Researcher: The target is a DUF4286 domain-containing protein from Cytophagales.

Target sequence: MILYNVTSSIEPEIADEWLVFMRETHMPEVMATGFFIRSQLCRLLDEEEGGITYAAQYYCTSLEQLEEYQRVCAPGLRTDLEIRFPGQYVSFRTVLEVVE

Starting nanobody, numbered sequentially along its chain: QVQLQESGGGLVQPGGSLRLSCAASGFTFSIFYMSWVRQAPGEGREWVSGIRAPGNSTDYADSVKGRFTIARDNVKNTLYLLMDSLKSDDTAVYYCAKPVGGGNYVRSDYDASWGQGTQVTVSS

A model of the two together, with the target as the first chain:
Amino acid sequence: MILYNVTSSIEPEIADEWLVFMRETHMPEVMATGFFIRSQLCRLLDEEEGGITYAAQYYCTSLEQLEEYQRVCAPGLRTDLEIRFPGQYVSFRTVLEVVE
Amino acid sequence: QVQLQESGGGLVQPGGSLRLSCAASGFTFSIFYMSWVRQAPGEGREWVSGIRAPGNSTDYADSVKGRFTIARDNVKNTLYLLMDSLKSDDTAVYYCAKPVGGGNYVRSDYDASWGQGTQVTVSS
């Protein structure tokens, strides 16, 4: 099991709008590609002042499937998010293997 | 607005073939998992086959494996189902499905947008 983890630091002024867009549009569209079997959105607790951070987490069955998603689907989906919130968040991506 | 329009159904004899088409509009067809689902009279919907973009990852229900072929044309925004060796048990309304929720859509008729359907009848 592969965990594709997208950690985003969001400008506080738009964080509520960003959360609604993630829950209602962006994450459903990522799931609708059929490359992931489950997703969740987590908020970082115990965070220093000035930032709001979420982790969008997607599970897939192999690295090959994740690589295909990133080649075919991810550029358009990232662009849609950037158009909606230009310069208002930054993201960091990690690829994890679930060991238990 | 998402629009899905199925066509190509009809009456065929057992052992016959049909090709179903689904014209898609109102969304970015080329990135989404697409599926065919069918509903026989008096029954619930049954997932038949699914295909990921770019079209090289396909899956089939055991009942149709080896007889049906799913394909997509991402330039024409069209989904296909080639049905061979048709049996009376394949009689159903066939729907094209586009996912709309945050669930797992592979091998599932989970929360999706549907077309109007096209009738396939296999009768001697």

Modeller: Every structure and binding effect discussed here is predicted by computation, not measured.

Researcher: The first trial is T28R, in the binder's CDR1, where threonine makes no lasting contact with the target. What happens?

Modeller: Predicted binding is greatly improved, and T28R enters the parent sequence, the best design so far and the basis for the next mutation. R28 forms a salt bridge with target D80. The long, positive side chain probably reaches a negative charge that threonine cannot. Elsewhere, binder R52 loses its hydrogen bond to the backbone of target G34, and binder N104 comes away from target I37.

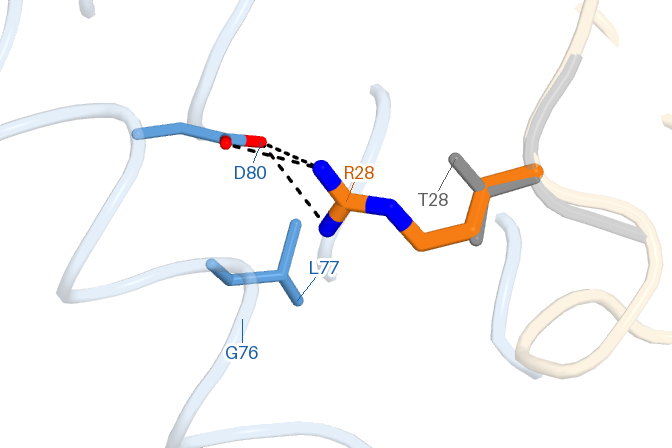
T28R near target G76, L77 and D80, with the old side chain gray, the new one orange and target residues blue. Throughout, dashed lines are the polar contacts of just the one model drawn; the text goes by what most predictions agree on, which may be fewer bonds.

Researcher: Binder F32 lies against target E29, A32 and T33. What does F32T do?

Modeller: It reduces predicted binding, so F32 stays. Threonine keeps only the contact with target A32, although binder R52 regains its hydrogen bond. A small side chain seems unable to cover this stretch of helix as the phenyl ring does.

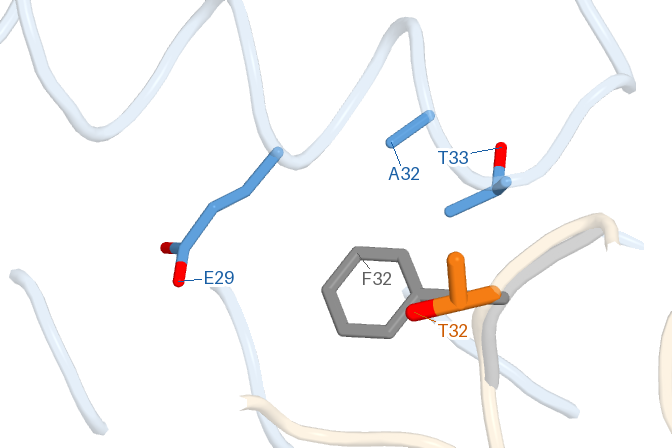
F32T beside target E29, A32 and T33.

Researcher: In CDR3, N104 now has no stable partner on the target. How does N104Q fare?

Modeller: Predicted binding is essentially unchanged, and the parent sequence keeps asparagine. Glutamine only grazes target F36, so extending the same amide by one carbon appears to add little.

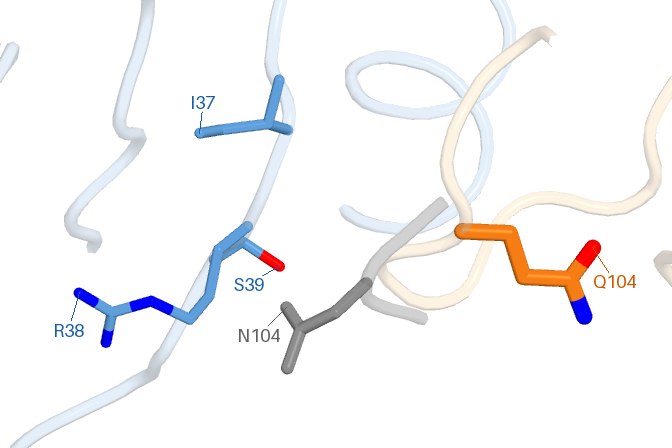
N104Q with target I37, R38 and S39.

Researcher: What about G102Y? That binder glycine just brushes target P28 and M31.

Modeller: Predicted binding is reduced, and G102 remains. Tyrosine rests against target M27, P28 and M31 and hydrogen-bonds to the backbone of target R23, while binder R52 and N104 recover their starting contacts. These gains do not explain the result. Possibly the loop needs glycine's backbone freedom.

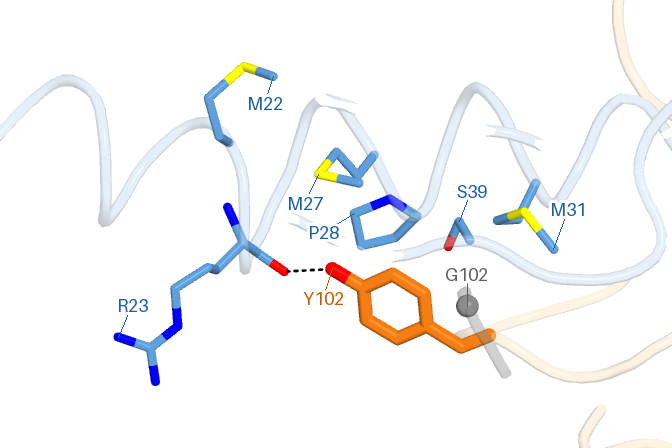
G102Y among target residues including R23, M27, P28 and M31.

Researcher: In CDR2, R52 sits against the target's loop residues G34 and F35. What comes of R52H?

Modeller: A large reduction in predicted binding, so arginine is retained. Histidine touches both residues and hydrogen-bonds to the G34 backbone, and binder P54 gains contact with target F35. The contacts offer no clear cause, though arginine's length or charge may matter.

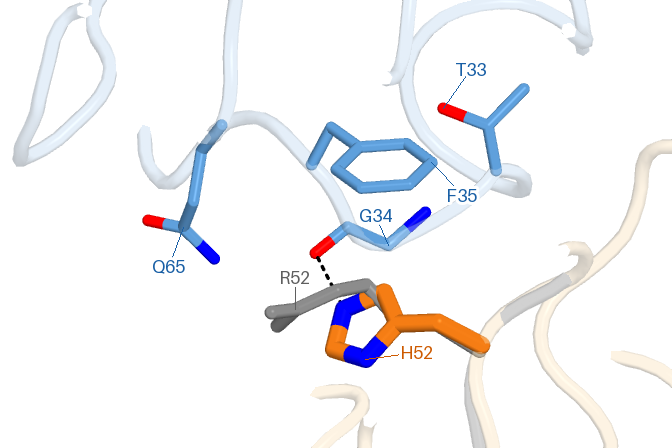
R52H near target T33, G34, F35 and Q65.

Researcher: Binder V100 makes glancing contact with target P28. And with V100W?

Modeller: Predicted binding is reduced, and valine stays. Tryptophan lies more fully against P28, so lost contact is not the explanation. Its bulk may be awkward for CDR3 to accommodate.

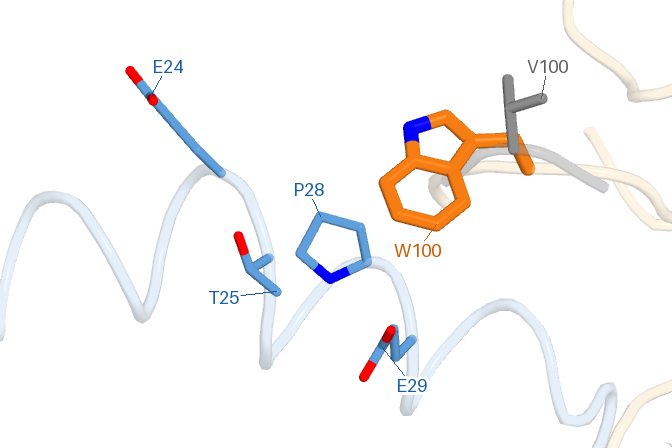
V100W beside target E24, T25, P28 and E29.

Researcher: R52S replaces the binder arginine next to target G34 and F35. What is the effect?

Modeller: Predicted binding is sharply reduced, and the mutation is dropped. The modelled complex is too uncertain for serine's contacts to be described. Plausibly such a short side chain cannot fill the space arginine occupies.

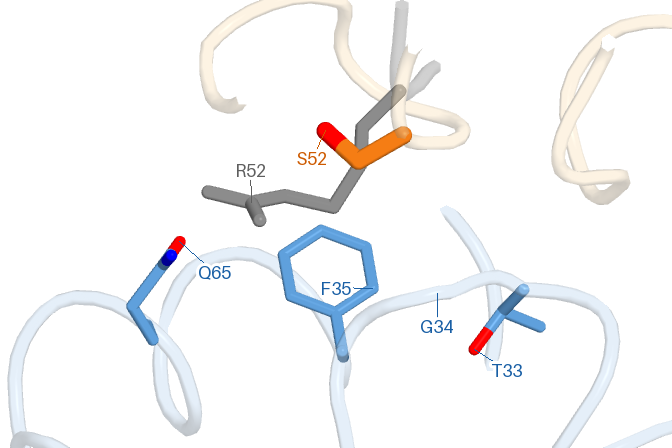
R52S with target T33, G34, F35 and Q65.

Researcher: What does N104P do, given that the binder's asparagine has no consistent target contact?

Modeller: It leaves predicted binding reduced, so the parent sequence stands. Proline does settle against target G34, but its ring restricts the backbone and removes an amide hydrogen, which may cost more than the contact returns.

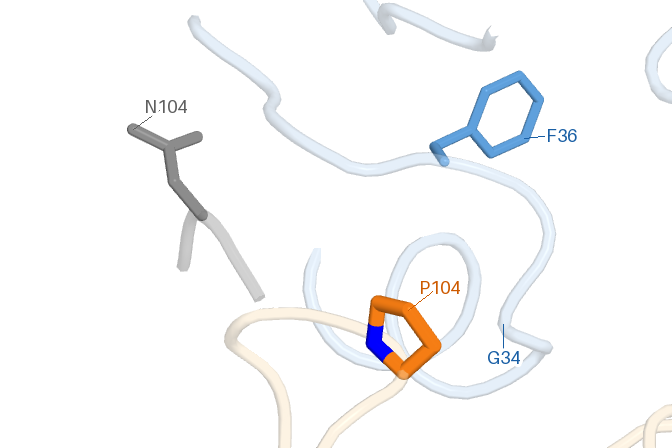
N104P near target G34 and F36, with the old binder laid onto the new pose.

Researcher: Y110, further along CDR3, also lacks a regular partner on the target. How does Y110T turn out?

Modeller: Predicted binding is improved, and Y110T joins T28R in the parent sequence. Threonine has no lasting target contact either, but binder Y105 now rests on target I37, and binder V106 on target A32 and G34. The effect looks indirect, perhaps through a change in how CDR3 sits.

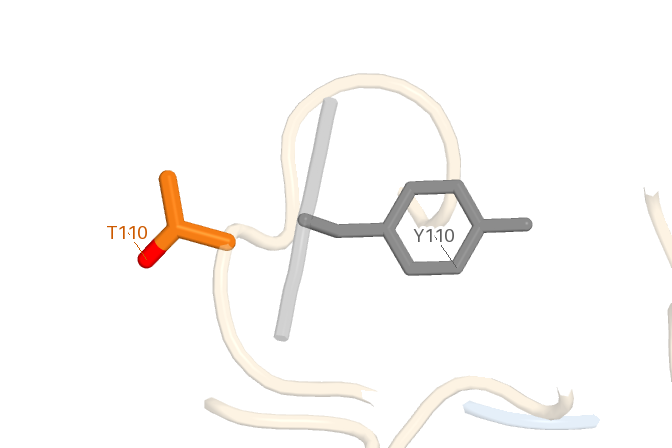
Y110T, with no target residue close enough to be drawn.

Researcher: Binder P99 presses against target A32. What follows from P99G?

Modeller: Predicted binding is reduced, so proline is kept. Glycine scarcely reaches A32, binder Y105 loses its packing on target I37, and binder V106 leaves target G34. Proline probably supplies both a compact contact surface and stiffness at the base of the loop.

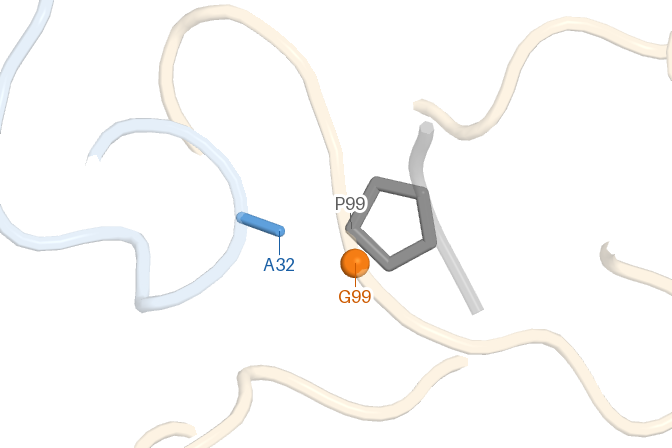
P99G beside target A32.

Researcher: F32Y adds a hydroxyl to the binder ring that covers target E29, A32 and T33. How does it compare?

Modeller: The mutation reduces predicted binding and is set aside. Tyrosine holds on to target E29 and A32 but loses T33, and the recently gained packing of binder Y105 and V106 disappears. Threonine also loses T33, suggesting that plain phenylalanine fits this surface better than either replacement.

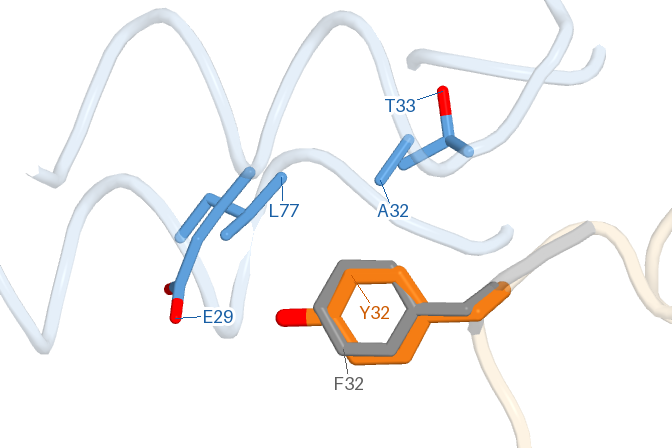
F32Y with target E29, A32, T33 and L77.

Researcher: In the current parent sequence, N104 lightly touches target M31 and I37. What about N104S?

Modeller: Predicted binding is about the same, and serine is not adopted. It skims the same two residues. As with glutamine, exchanging one neutral polar side chain for another seems to matter little here.

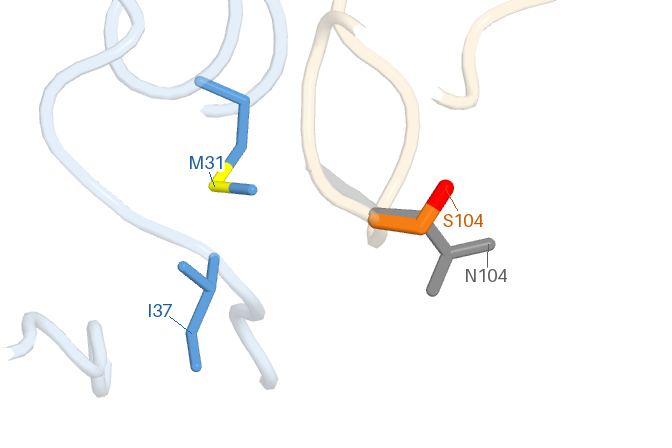
N104S near target M31 and I37.

Researcher: Binder Y105 lies against target I37, and their backbones share a hydrogen bond. What happens with Y105W?

Modeller: Predicted binding is greatly reduced, so tyrosine remains. Tryptophan gives up both interactions and meets target M31 and G34 instead, while binder V106 loses target A32 and G34. The larger ring may push this segment of CDR3 into a less favorable position.

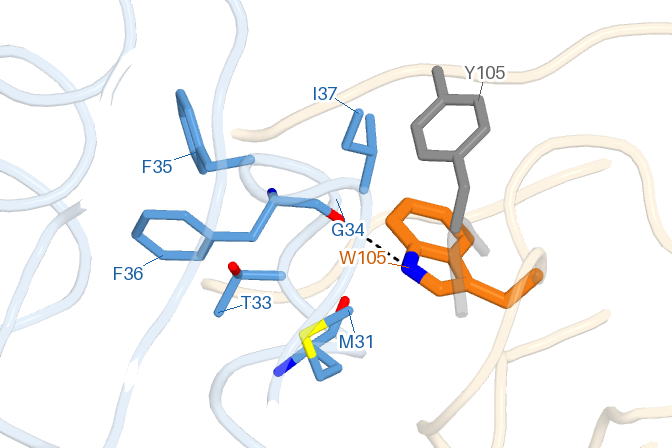
Y105W among target residues including M31, G34 and I37.

Researcher: N104L puts leucine where the binder's asparagine grazes target M31 and I37. What is the result?

Modeller: This improves predicted binding, and N104L is carried forward. Leucine nestles against target G34, although binder Y105 no longer packs against target I37, nor binder V106 against target A32 and G34. Glycine leaves its backbone accessible, and a nonpolar side chain may cover it well. Proline reaches G34 too, so leucine's advantage may be doing so without constraining the loop.

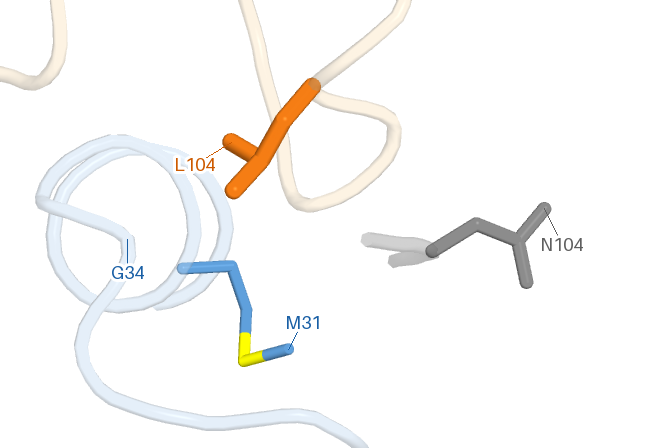
N104L near target M31 and G34, with the old binder laid onto the new pose.

Researcher: How about P99M, at the binder proline resting on target A32?

Modeller: Predicted binding is reduced, and P99 stays. Despite its length, methionine makes only faint contact with A32, and binder N56 loses a hydrogen bond to target E68. Taken with glycine, this suggests that proline's shape and rigidity count for more than size.

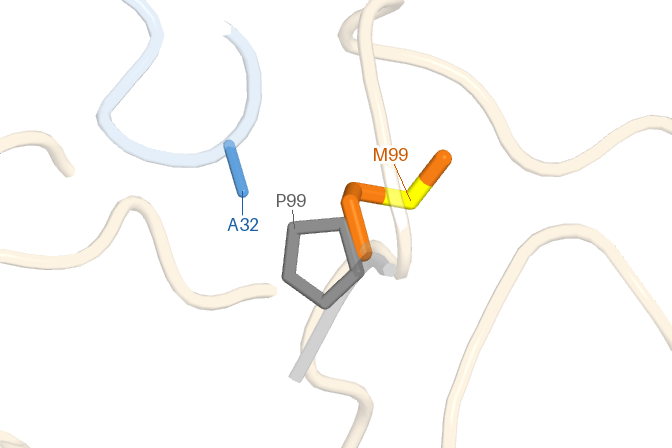
P99M beside target A32.

Researcher: Binder Y33 lies on target G34 and makes a backbone-to-backbone hydrogen bond with target A32. What does Y33L do?

Modeller: Predicted binding is strongly reduced, so the parent sequence keeps tyrosine. Leucine preserves both interactions, and binder R28 even gains a hydrogen bond to the backbone of target G76. The contacts leave the loss unexplained. Tyrosine's flat ring or hydroxyl may help organize neighboring binder side chains.

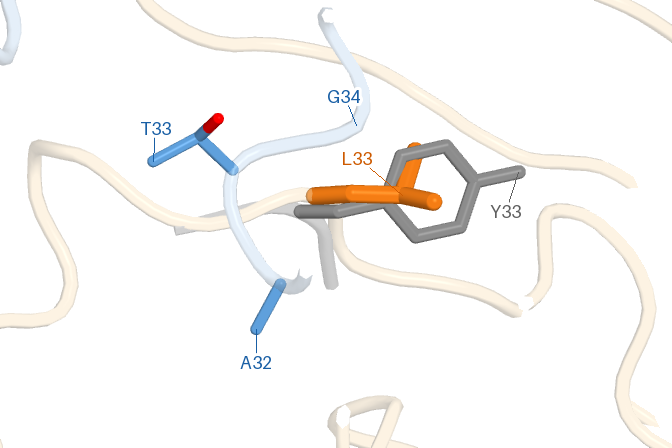
Y33L with target A32, T33 and G34.

Researcher: L104V shortens the binder side chain that covers target G34. How does that fare?

Modeller: Compared with leucine, which is retained, valine gives reduced predicted binding. It merely brushes target M31 and G34. Being nonpolar is apparently not enough without leucine's reach.

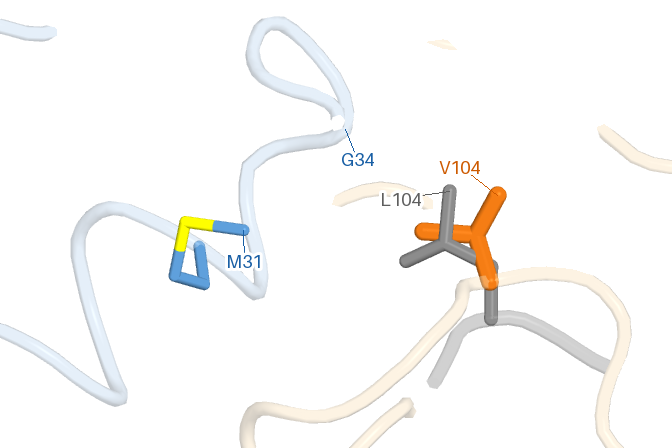
L104V near target M31 and G34.

Researcher: Binder R52 now contacts target G34, F35 and Q65. What happens with R52L?

Modeller: Predicted binding is greatly reduced, and arginine stays. Leucine keeps only G34. Binder Y33 gains a backbone hydrogen bond with target T33 but leaves target G34, binder P54 leaves target V72, and binder N56 loses its bond to target E68. Arginine's reach and charged tip may help seat this whole region, a role that histidine and serine also seem unable to fill.

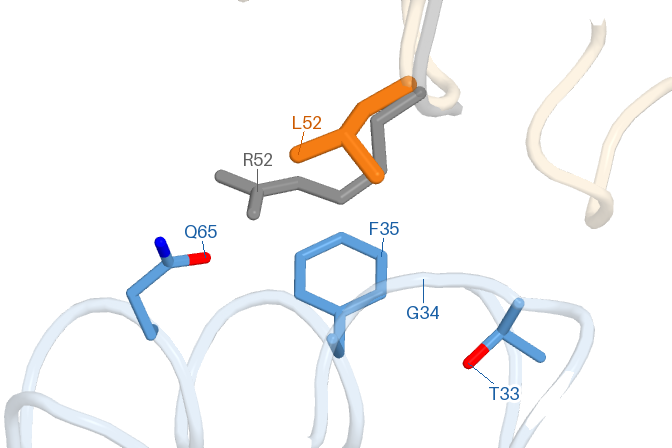
R52L beside target T33, G34, F35 and Q65.

Researcher: Which design is best overall?

Modeller: The one carrying T28R, N104L and Y110T. Its predicted binding is greatly improved over the start, and its interface is modelled with confidence.

Its sequence is: QVQLQESGGGLVQPGGSLRLSCAASGFRFSIFYMSWVRQAPGEGREWVSGIRAPGNSTDYADSVKGRFTIARDNVKNTLYLLMDSLKSDDTAVYYCAKPVGGGLYVRSDTDASWGQGTQVTVSS

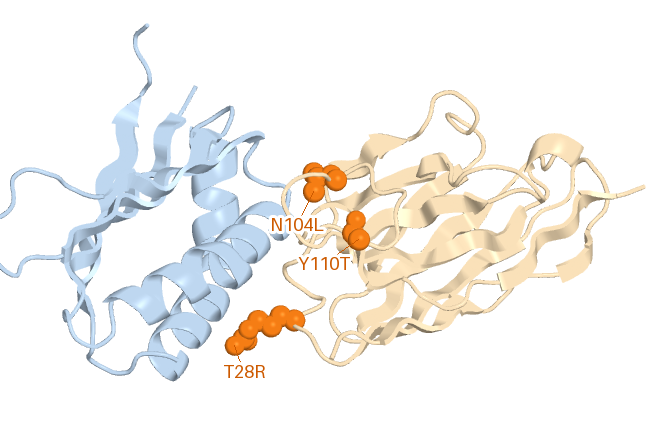
The whole final complex, with the target pale blue, the binder pale orange and the side chains changed by T28R, N104L and Y110T as orange spheres.

Researcher: What does this target want from a binder?

Modeller: The predictions favor close coverage of target A32, T33 and G34, where a helix gives way to a loop. On the binder, that means phenylalanine at 32, tyrosine at 33 with its backbone bond to target A32, a rigid proline at 99, and a nonpolar side chain with leucine's reach at 104. They also favor two long binder arginines: R52 against target G34, F35 and Q65, and R28 lying on target G76 and pairing with D80. Binder I31 on target C73 and L77, binder P54 on target E68 and V72, and binder N56 bonded to E68 complete the interface, though no trial varies them. Away from the contact surface, threonine is preferred to tyrosine at binder position 110.

The predictions argue most strongly against the replacements tried for binder R52 and Y33, and against tryptophan at 105. They also disfavor large aromatics at 100 and 102 and proline at 104, even though each adds contact with the target.